# Self-Test: What Makes a Better Binder for an Archaeal FAD/NAD(P)-Binding Domain?

The target is an FAD/NAD(P)-binding domain-containing protein from Archaea; the sequence shown may be one domain of it.

Target sequence: MVESRKCQVLVVGAGPGGYVAGIRAAQLGLDTVIVEGDKAGGTCLIRGCIPSKAIIHAAERFENLRLHSEGGHMGLSVTGEPEVDMMALVSWKDSIVDRLNKGVEGLLKGAGAELVQGWAKFDGPKTCTVENDGEVVKIEAKKRDHRNWLQSHRPPIHAM

Starting binder, the first incumbent: GPSLEIYPDDDNLIATFEDGDFSVVVILPNLGDDDDDDLTDRDFDLFRDIVRAAVAGNPDAPRLRREADRQVERLRREARR

Folding the sequences together gives this model.
């Protein structure tokens, strides 16, 4: 039998809402587990609003270059037609996402939340099984033993 | 657009939040005493705080927060029946 990891709060999905919820739960002194199959920060950091904002920023910079190539703007000009290298753009966006993922991992650790990497499948209302590369972890949301809460308490981390 | 569902399941409080390509499921088990399965006002307050955090960064956060508050209060009232 796989030994279960017991917790007071289980968050499945570490996208922007998930990691913020996990941080908050841990700051409230709750034993918190977050499960994510992707990188910390989840789909939003990889495929959602953060990558979109990076692309929008690049698009705004490209438009500025185009204005300067059309005969100058504010006395600035560019020789030739502006171009974009889509592979370089994607690589730059990916580097931003990677930096943010590492930041999310740090925030979770600093708040005392546990990140479990893998894909979750619920076995019941309080339990899920997380699988990652053939390894299996069982997670169970469980009532807190009130006599042990003093040992799990930490001074509050400054709220963001 | 984004969707937020809040419901009880057994003695758990569950929130699912979906926005485009991602989803978040928050599960808060009943934190009551050993001999009492009832959810307390503190349980609902903690859950509300966590769900507010989950939706706070969304562009539609004001609406989602009001919806979260309303649904948590509905569940609190139902639990007192």
């Amino acid at each position: 039998m796989v030994e279960s990891r017991k917790c007071q709060v289980l968050v499945v999905g570490a996208g922007p809402g998930g990691y913020v919820a996990g941080i908050r739960a841990a700051q409230l002194g709750l034993d918190t587990v977050i499960v994510e199959g992707d990188k910390a920060g989840g789909t939003c950091l990889i495929r959602g609003c953060i990558p979109s904002k990076a692309i929008i920023h690049a698009a705004e910079r490209f438009e500025n270059l185009r204005l300067h190539s059309e005969g100058g703007h504010m006395g600035l000009s560019v020789t030739g037609e502006p171009e974009v290298d889509m592979m370089a753009l994607v690589s730059w966006k990916d580097s931003i996402v990677d930096r943010l993922n590492k930041g999310v991992e740090g925030l979770l650790k600093g708040a005392g939340a546990e990140l479990v990497q893998g894909w979750a499948k619920f076995d019941g209302p309080k339990t899920c099984t997380v699988e990652n590369d053939g390894e299996v972890v069982k997670i169970e949301a469980k009532k807190r033993d009130h006599r042990n809460w003093l040992q799990s308490h930490r001074p509050p981390i400054h709220a963001m | 657009g984004p969707s937020l569902e809040i419901y009880p399941d057994d003695d758990n409080l569950i929130a699912t939040f979906e926005d485009g390509d991602f989803s978040v499921v928050v599960i808060l088990p009943n934190l009551g005493d050993d001999d009492d399965d009832d959810l307390t006002d503190r349980d609902f307050d903690l859950f509300r705080d966590i769900v507010r955090a989950a939706v706070a960064g969304n562009p539609d956060a004001p609406r989602l927060r009001r919806e979260a508050d309303r649904q948590v209060e509905r569940l609190r009232r139902e639990a007192r029946r």

Structures and outcomes alike are computed, not measured: "better" or "worse" binding means that a structure prediction model rates a mutant's interface more or less favorably.

## 1. Asp36→Glu with Ala53→Ile

Is this binder predicted to bind worse than the incumbent after Asp36→Glu, in a loop, and Ala53→Ile, on helix 1?

Result: Yes, far worse, so the incumbent stays. In the incumbent, Ala53 rests against Val20 and Arg24 on a target helix, while Asp36 has no steady target contact. The mutant gets no trustworthy placement on the target. Isoleucine's extra bulk may crowd the helix contact, but the edits came together, so neither can be blamed alone.

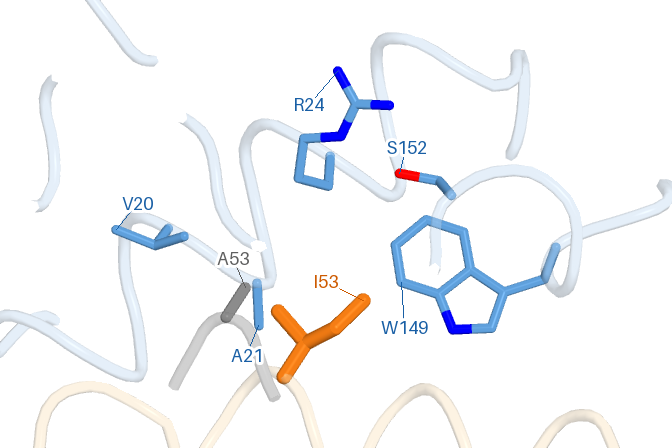
Close-up of Ala53→Ile with target residues Val20, Ala21, Arg24, Trp149 and Ser152; the old side chain is gray, the new one orange and the target blue. The close-ups each come from a single predicted structure, whose polar contacts are dashed; the text counts only contacts that most of the models share.

## 2. Asp9→Val with Asn30→Tyr

Do Asp9→Val, on strand 1, and Asn30→Tyr, in a loop, hurt the binder's predicted binding?

Result: Yes, they hurt it, and the incumbent is unchanged. Before the edits, Asp9 has no lasting target contact and Asn30 only grazes the target's Lys143. Afterwards the model offers no reliable pose to inspect. With so little contact at either position beforehand, the contacts don't explain the loss.

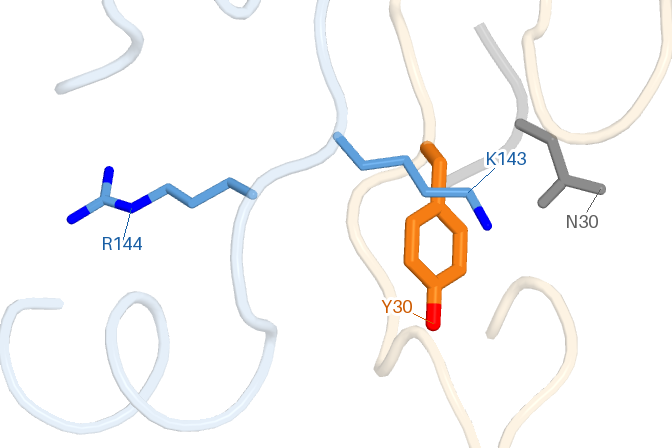
Close-up of Asn30→Tyr with target residues Lys143 and Arg144.

## 3. Asn12→Ile

Is the binder's predicted binding to the target lower or higher after the single edit Asn12→Ile, on strand 2?

Result: Lower, by a large margin; the incumbent remains. Its Asn12 side chain hydrogen-bonds to the backbone of the target's Pro125, in a loop. Isoleucine's hydrocarbon side chain cannot make that bond, which is a likely reason for the drop. The mutant's own placement is too uncertain to show what replaces it.

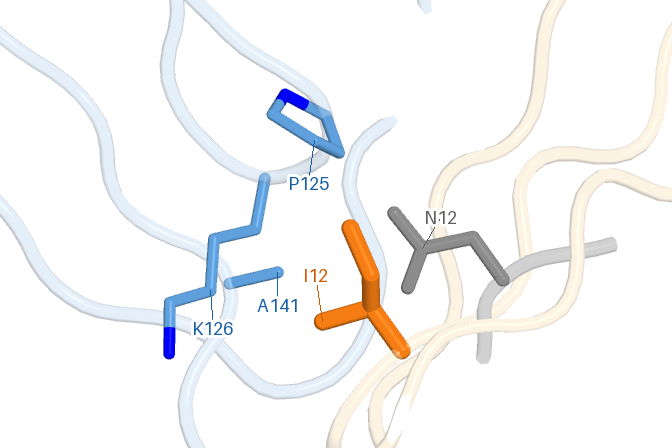
Close-up of Asn12→Ile with target residues Pro125, Lys126 and Ala141.

## 4. Asp37→Glu with Ala53→Leu

Is the pair Asp37→Glu, in a loop, and Ala53→Leu, on helix 1, a predicted upgrade over the incumbent?

Result: No, it's a steep downgrade, and neither edit is kept. In the incumbent, Asp37 forms a salt bridge with the target's Lys143, and Ala53 sits against Val20 and Arg24. Glutamate keeps the negative charge, so leucine's added size at 53 is one plausible culprit. The pairing leaves that unproven, and the mutant's pose cannot be trusted.

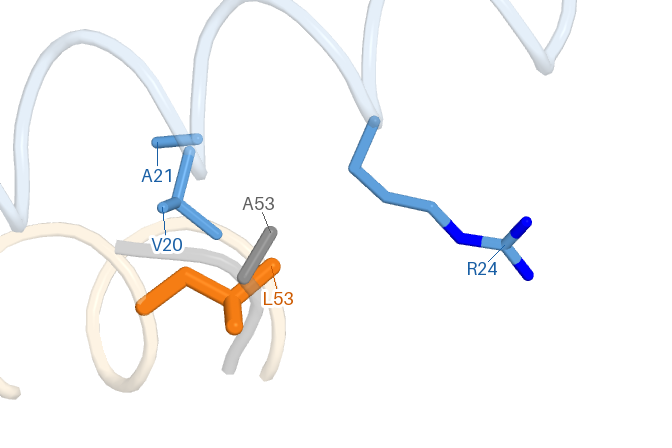
Close-up of Ala53→Leu with target residues Val20, Ala21 and Arg24.

## 5. Ala53→Leu with Ala54→Met

I only have budget for mutants predicted to improve binding. Do the neighboring helix 1 edits Ala53→Leu and Ala54→Met qualify?

Result: They don't; predicted binding falls far below the incumbent, which stays. Its two small alanines lie close to the target, Ala53 by Val20 and Arg24, Ala54 by Gly17. Two larger side chains may be too much for this close helix contact. No dependable pose emerges to test that idea or to separate the edits.

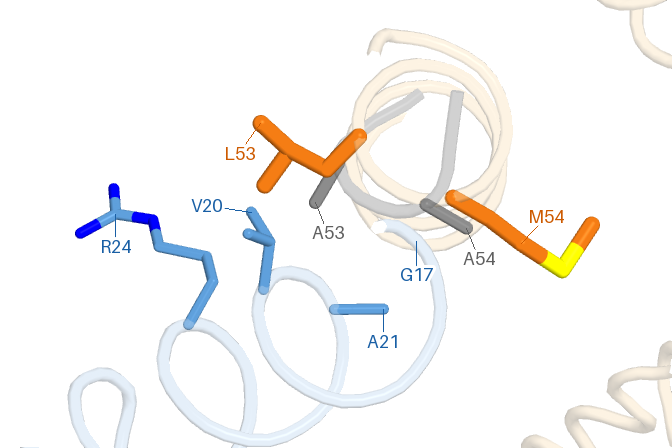
Close-up of Ala53→Leu and Ala54→Met with target residues Gly17, Val20, Ala21 and Arg24.

## 6. Gly32→Tyr with Ala53→Ile

After Gly32→Tyr, in a loop, and Ala53→Ile, on helix 1, is this a worse binder than the incumbent, by prediction?

Result: Yes, much worse, and the incumbent holds. Gly32 has only a passing contact with the target's Lys143, whereas Ala53 is settled against Val20 and Arg24. Both edits add bulk, which may be hard to fit, but the model finds no pose firm enough to say where the trouble lies.

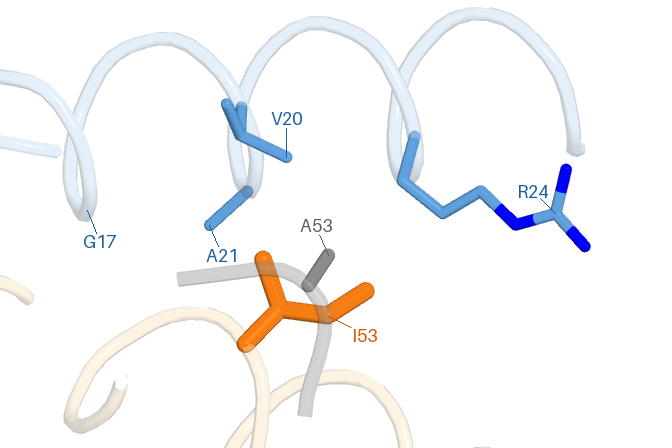
Close-up of Ala53→Ile with target residues Gly17, Val20, Ala21 and Arg24.

## 7. Ile27→Leu with Ala53→Arg

Do Ile27→Leu, on strand 3, and Ala53→Arg, on helix 1, hurt predicted binding?

Result: Yes, binding is predicted to be worse, and the incumbent stays. Ile27 had paired backbone to backbone with the target's Leu10 while touching Leu10 and Phe122; Leu27 touches Leu30 instead. Arg53 now lies against the target's Arg24, and two positive charges side by side probably repel. The whole pose also shifts, costing Val25 its backbone bond with Val12, so the edits' shares can't be separated.

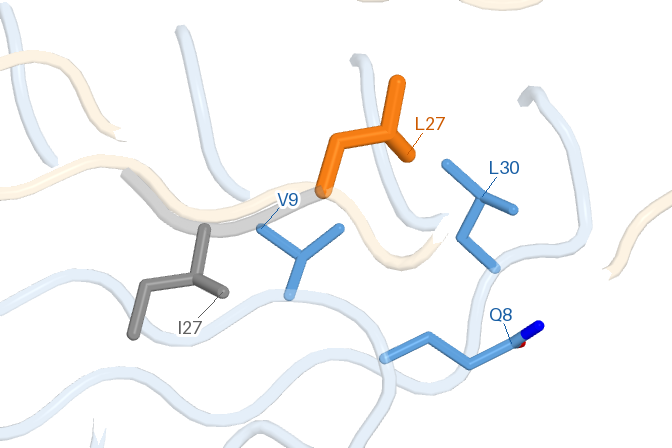
Close-up of Ile27→Leu with target residues Gln8, Val9 and Leu30, the old binder laid onto the new pose.

## 8. Asp21→Glu with Ala53→Val

Is predicted binding lower or higher after Asp21→Glu, in a loop, and Ala53→Val, on helix 1?

Result: Lower, so the incumbent survives. Val53 still meets the target's Val20 and Arg24, as Ala53 did. Residue 21 trades a faint touch on Arg47 for equally faint ones on Thr43 and Cys44. The pose moves, however, and the binder's Leu46 and Asp49 lose contacts with Leu30 and Leu28. Valine's extra size might cause that shift, though the paired edit leaves doubt.

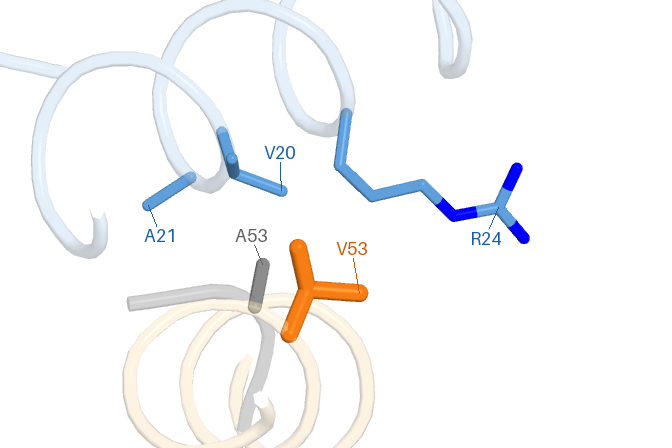
Close-up of Ala53→Val with target residues Val20, Ala21 and Arg24.

## 9. Leu46→Phe with Ala54→Leu

Are Leu46→Phe and Ala54→Leu, both on helix 1, a predicted upgrade over the incumbent?

Result: No, they're a severe downgrade, and neither is adopted. The incumbent's Leu46 nestles against the target's Leu28 and Leu30, and Ala54 against Gly17. Both replacements are bulkier, so crowding is a reasonable guess. The prediction supplies no credible pose to confirm it or to say which edit matters more.

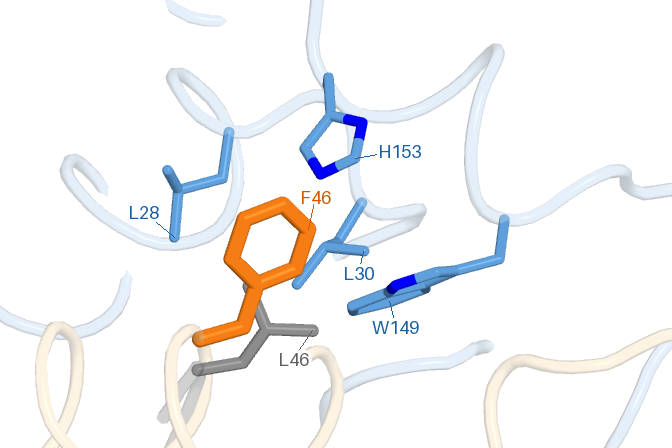
Close-up of Leu46→Phe with target residues Leu28, Leu30, Trp149 and His153.

## 10. Tyr7→Arg

With budget only for predicted improvements, does the single edit Tyr7→Arg, on strand 1, qualify?

Result: It qualifies; predicted binding goes up, and this mutant becomes the incumbent, carrying Arg7 forward. Neither tyrosine nor arginine has a steady target contact here. The one gain is elsewhere, where the binder's Ile50 now also reaches the target's Leu28. The contacts don't explain how residue 7 brings this about.

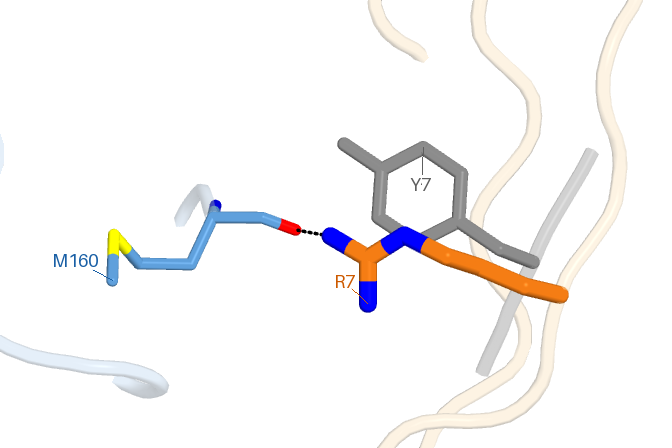
Close-up of Tyr7→Arg with target residue Met160.

## 11. Asn12→Tyr with Ile50→Gln

Added to the Arg7 incumbent, do Asn12→Tyr, on strand 2, and Ile50→Gln, on helix 1, make a worse binder by prediction?

Result: Yes, far worse; the incumbent keeps its place. There, Asn12 only skims Pro125 and Lys126, its earlier hydrogen bond no longer present, while Ile50 fills a greasy spot beside Ala21, Ala25 and Leu28. Polar glutamine probably suits that spot poorly. Still, the edits arrive together and the mutant has no reliable pose.

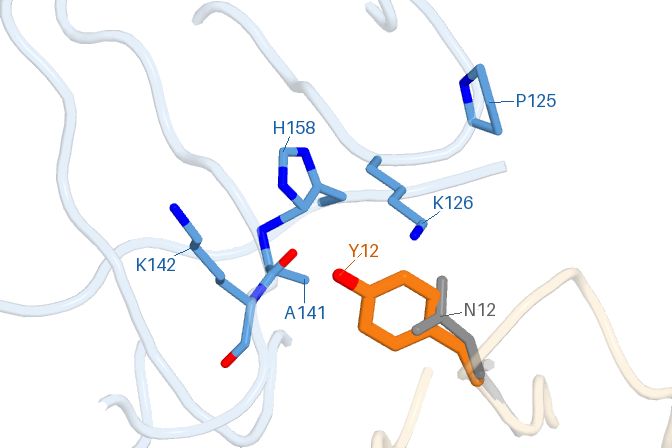
Close-up of Asn12→Tyr with target residues Pro125, Lys126, Ala141, Lys142 and His158, the mutant laid onto the earlier design's pose.

## 12. Val24→Met with Leu46→Ile

Do Val24→Met, on strand 3, and Leu46→Ile, on helix 1, hurt predicted binding?

Result: No, it is essentially unchanged, so the incumbent is retained without these edits. Met24 keeps Val24's contacts with Gly17 and Gly18 and adds Val11. Ile46 holds Leu28 more loosely than Leu46 did, and Asp49 and Ile50 lose touch with Leu28. Gains and losses among similar nonpolar contacts may simply cancel.

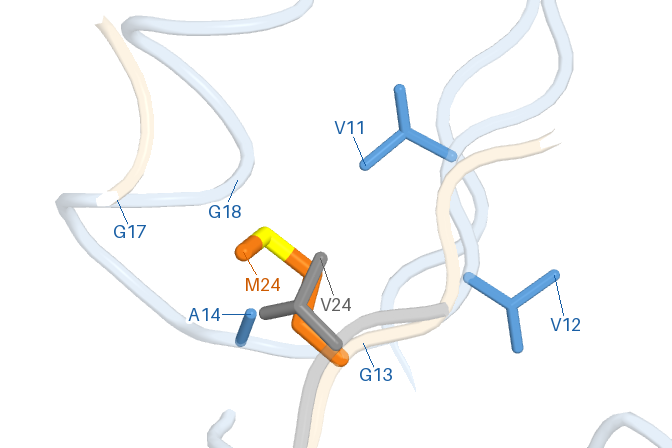
Close-up of Val24→Met with target residues Val11, Val12, Gly13, Ala14, Gly17 and Gly18.

## 13. Val26→Trp with Ile50→Asn

Is predicted binding lower or higher after Val26→Trp, on strand 3, and Ile50→Asn, on helix 1?

Result: Lower, and by a lot; the incumbent is untouched. Its Val26 lightly touches Val9, Leu10, Val11 and Ala21, and its Ile50 sits among Ala21, Ala25 and Leu28. Placing polar asparagine in that nonpolar setting is a likely cost, but large Trp26 could contribute too. The model commits to no pose that would settle it.

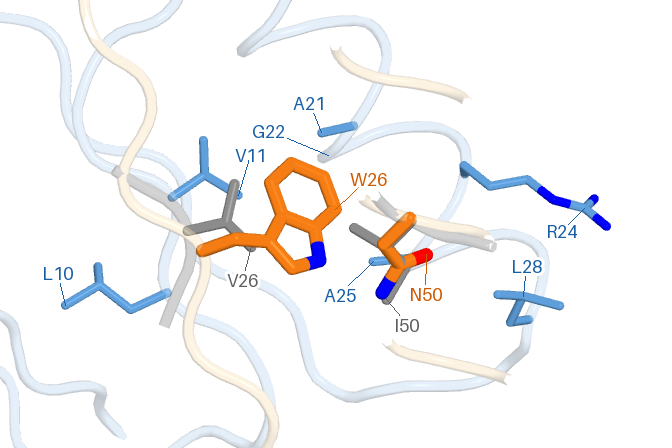
Close-up of Val26→Trp and Ile50→Asn with target residues Leu10, Val11, Ala21, Gly22, Arg24, Ala25 and Leu28, the mutant laid onto the earlier design's pose.

## 14. Phe22→Ala with Pro29→Ala

Is the strand 3 pair Phe22→Ala and Pro29→Ala a predicted upgrade over the incumbent?

Result: Yes, it's an upgrade, and both alanines join Arg7 in the new incumbent. Phe22 had only a slight contact with the target's Pro16, which Ala22 gives up. Ala29 keeps Pro29's contacts with Gln8, Ala141 and Lys142 and adds a backbone-to-backbone hydrogen bond with Gln8. Alanine's backbone is freer than proline's to form such bonds, a probable part of the gain, though the pair was not split.

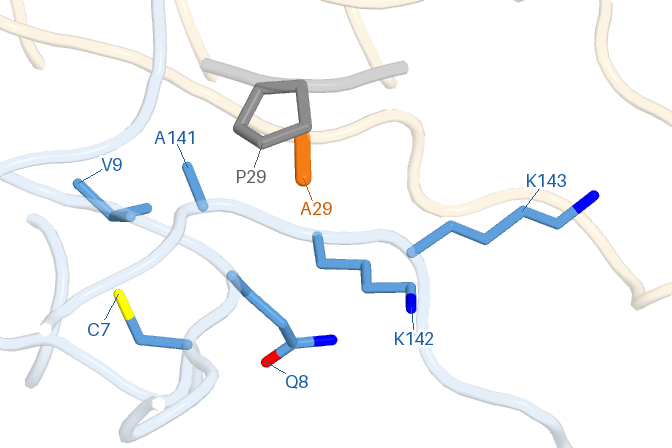
Close-up of Pro29→Ala with target residues Cys7, Gln8, Val9, Ala141, Lys142 and Lys143.

## 15. Asn12→Val with Leu46→Val

With budget only for predicted improvements, do Asn12→Val, on strand 2, and Leu46→Val, on helix 1, qualify?

Result: They qualify; predicted binding rises, and both edits are carried forward. Asn12 had only light contact with Lys126 and Ala141, so valine had no hydrogen bond to forfeit, and it rests more firmly on Lys126. Val46 touches Leu28 and Leu30 only lightly. Elsewhere, Asp34 gains a salt bridge with Lys143, an attraction of opposite charges that may help. Which edit matters more is unknown.

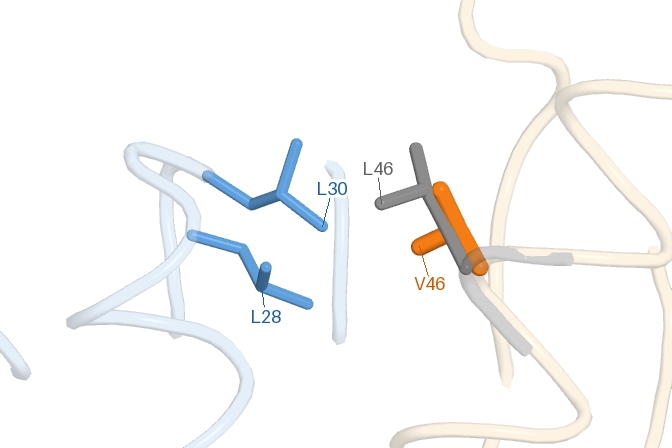
Close-up of Leu46→Val with target residues Leu28 and Leu30.

## The overall best

The last incumbent is the best design overall, predicted to bind far better than the start. It carries Arg7, Val12, Ala22, Ala29 and Val46.

Final binder: GPSLEIRPDDDVLIATFEDGDASVVVILANLGDDDDDDLTDRDFDVFRDIVRAAVAGNPDAPRLRREADRQVERLRREARR

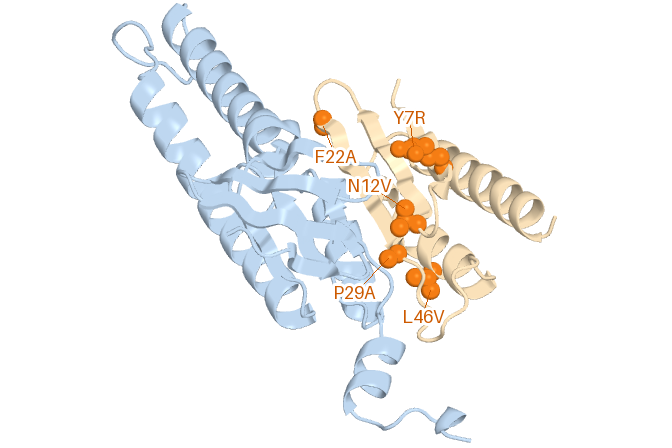
The whole final complex, with the target pale blue, the binder pale orange and the side chains that differ from the start as orange spheres.

## What this target wants from a binder

The predictions favor a strand 3 that pairs with the target's edge strand: binder residues 25, 27 and 29 bond backbone to backbone with Val12, Leu10 and Gln8. Nonpolar Val25 and Ile27 suit this stretch, and alanine looks better than proline at 29, though it was tested alongside Phe22→Ala.

On helix 1, the predictions favor a nonpolar residue at 50, facing Ala21, Ala25 and Leu28; both polar replacements appeared in mutants that lost heavily. They also favor small alanines at 53 and 54. Every larger residue tried there came in a losing pair, so the pattern is suggestive, not proven. Position 46 seems to tolerate isoleucine or valine, while phenylalanine appeared only in a heavy loss.

Acidic residues suit the target's positive side chains: Asp49 meets Arg24, Asp11 meets Lys126, and Asp34 and Asp37 meet Lys143. An arginine at 53, close to Arg24, is best avoided.

Position 12 depends on context. Isoleucine failed while asparagine held its hydrogen bond; valine came with a gain once that bond was gone. Arg7 helps for reasons the contacts don't reveal.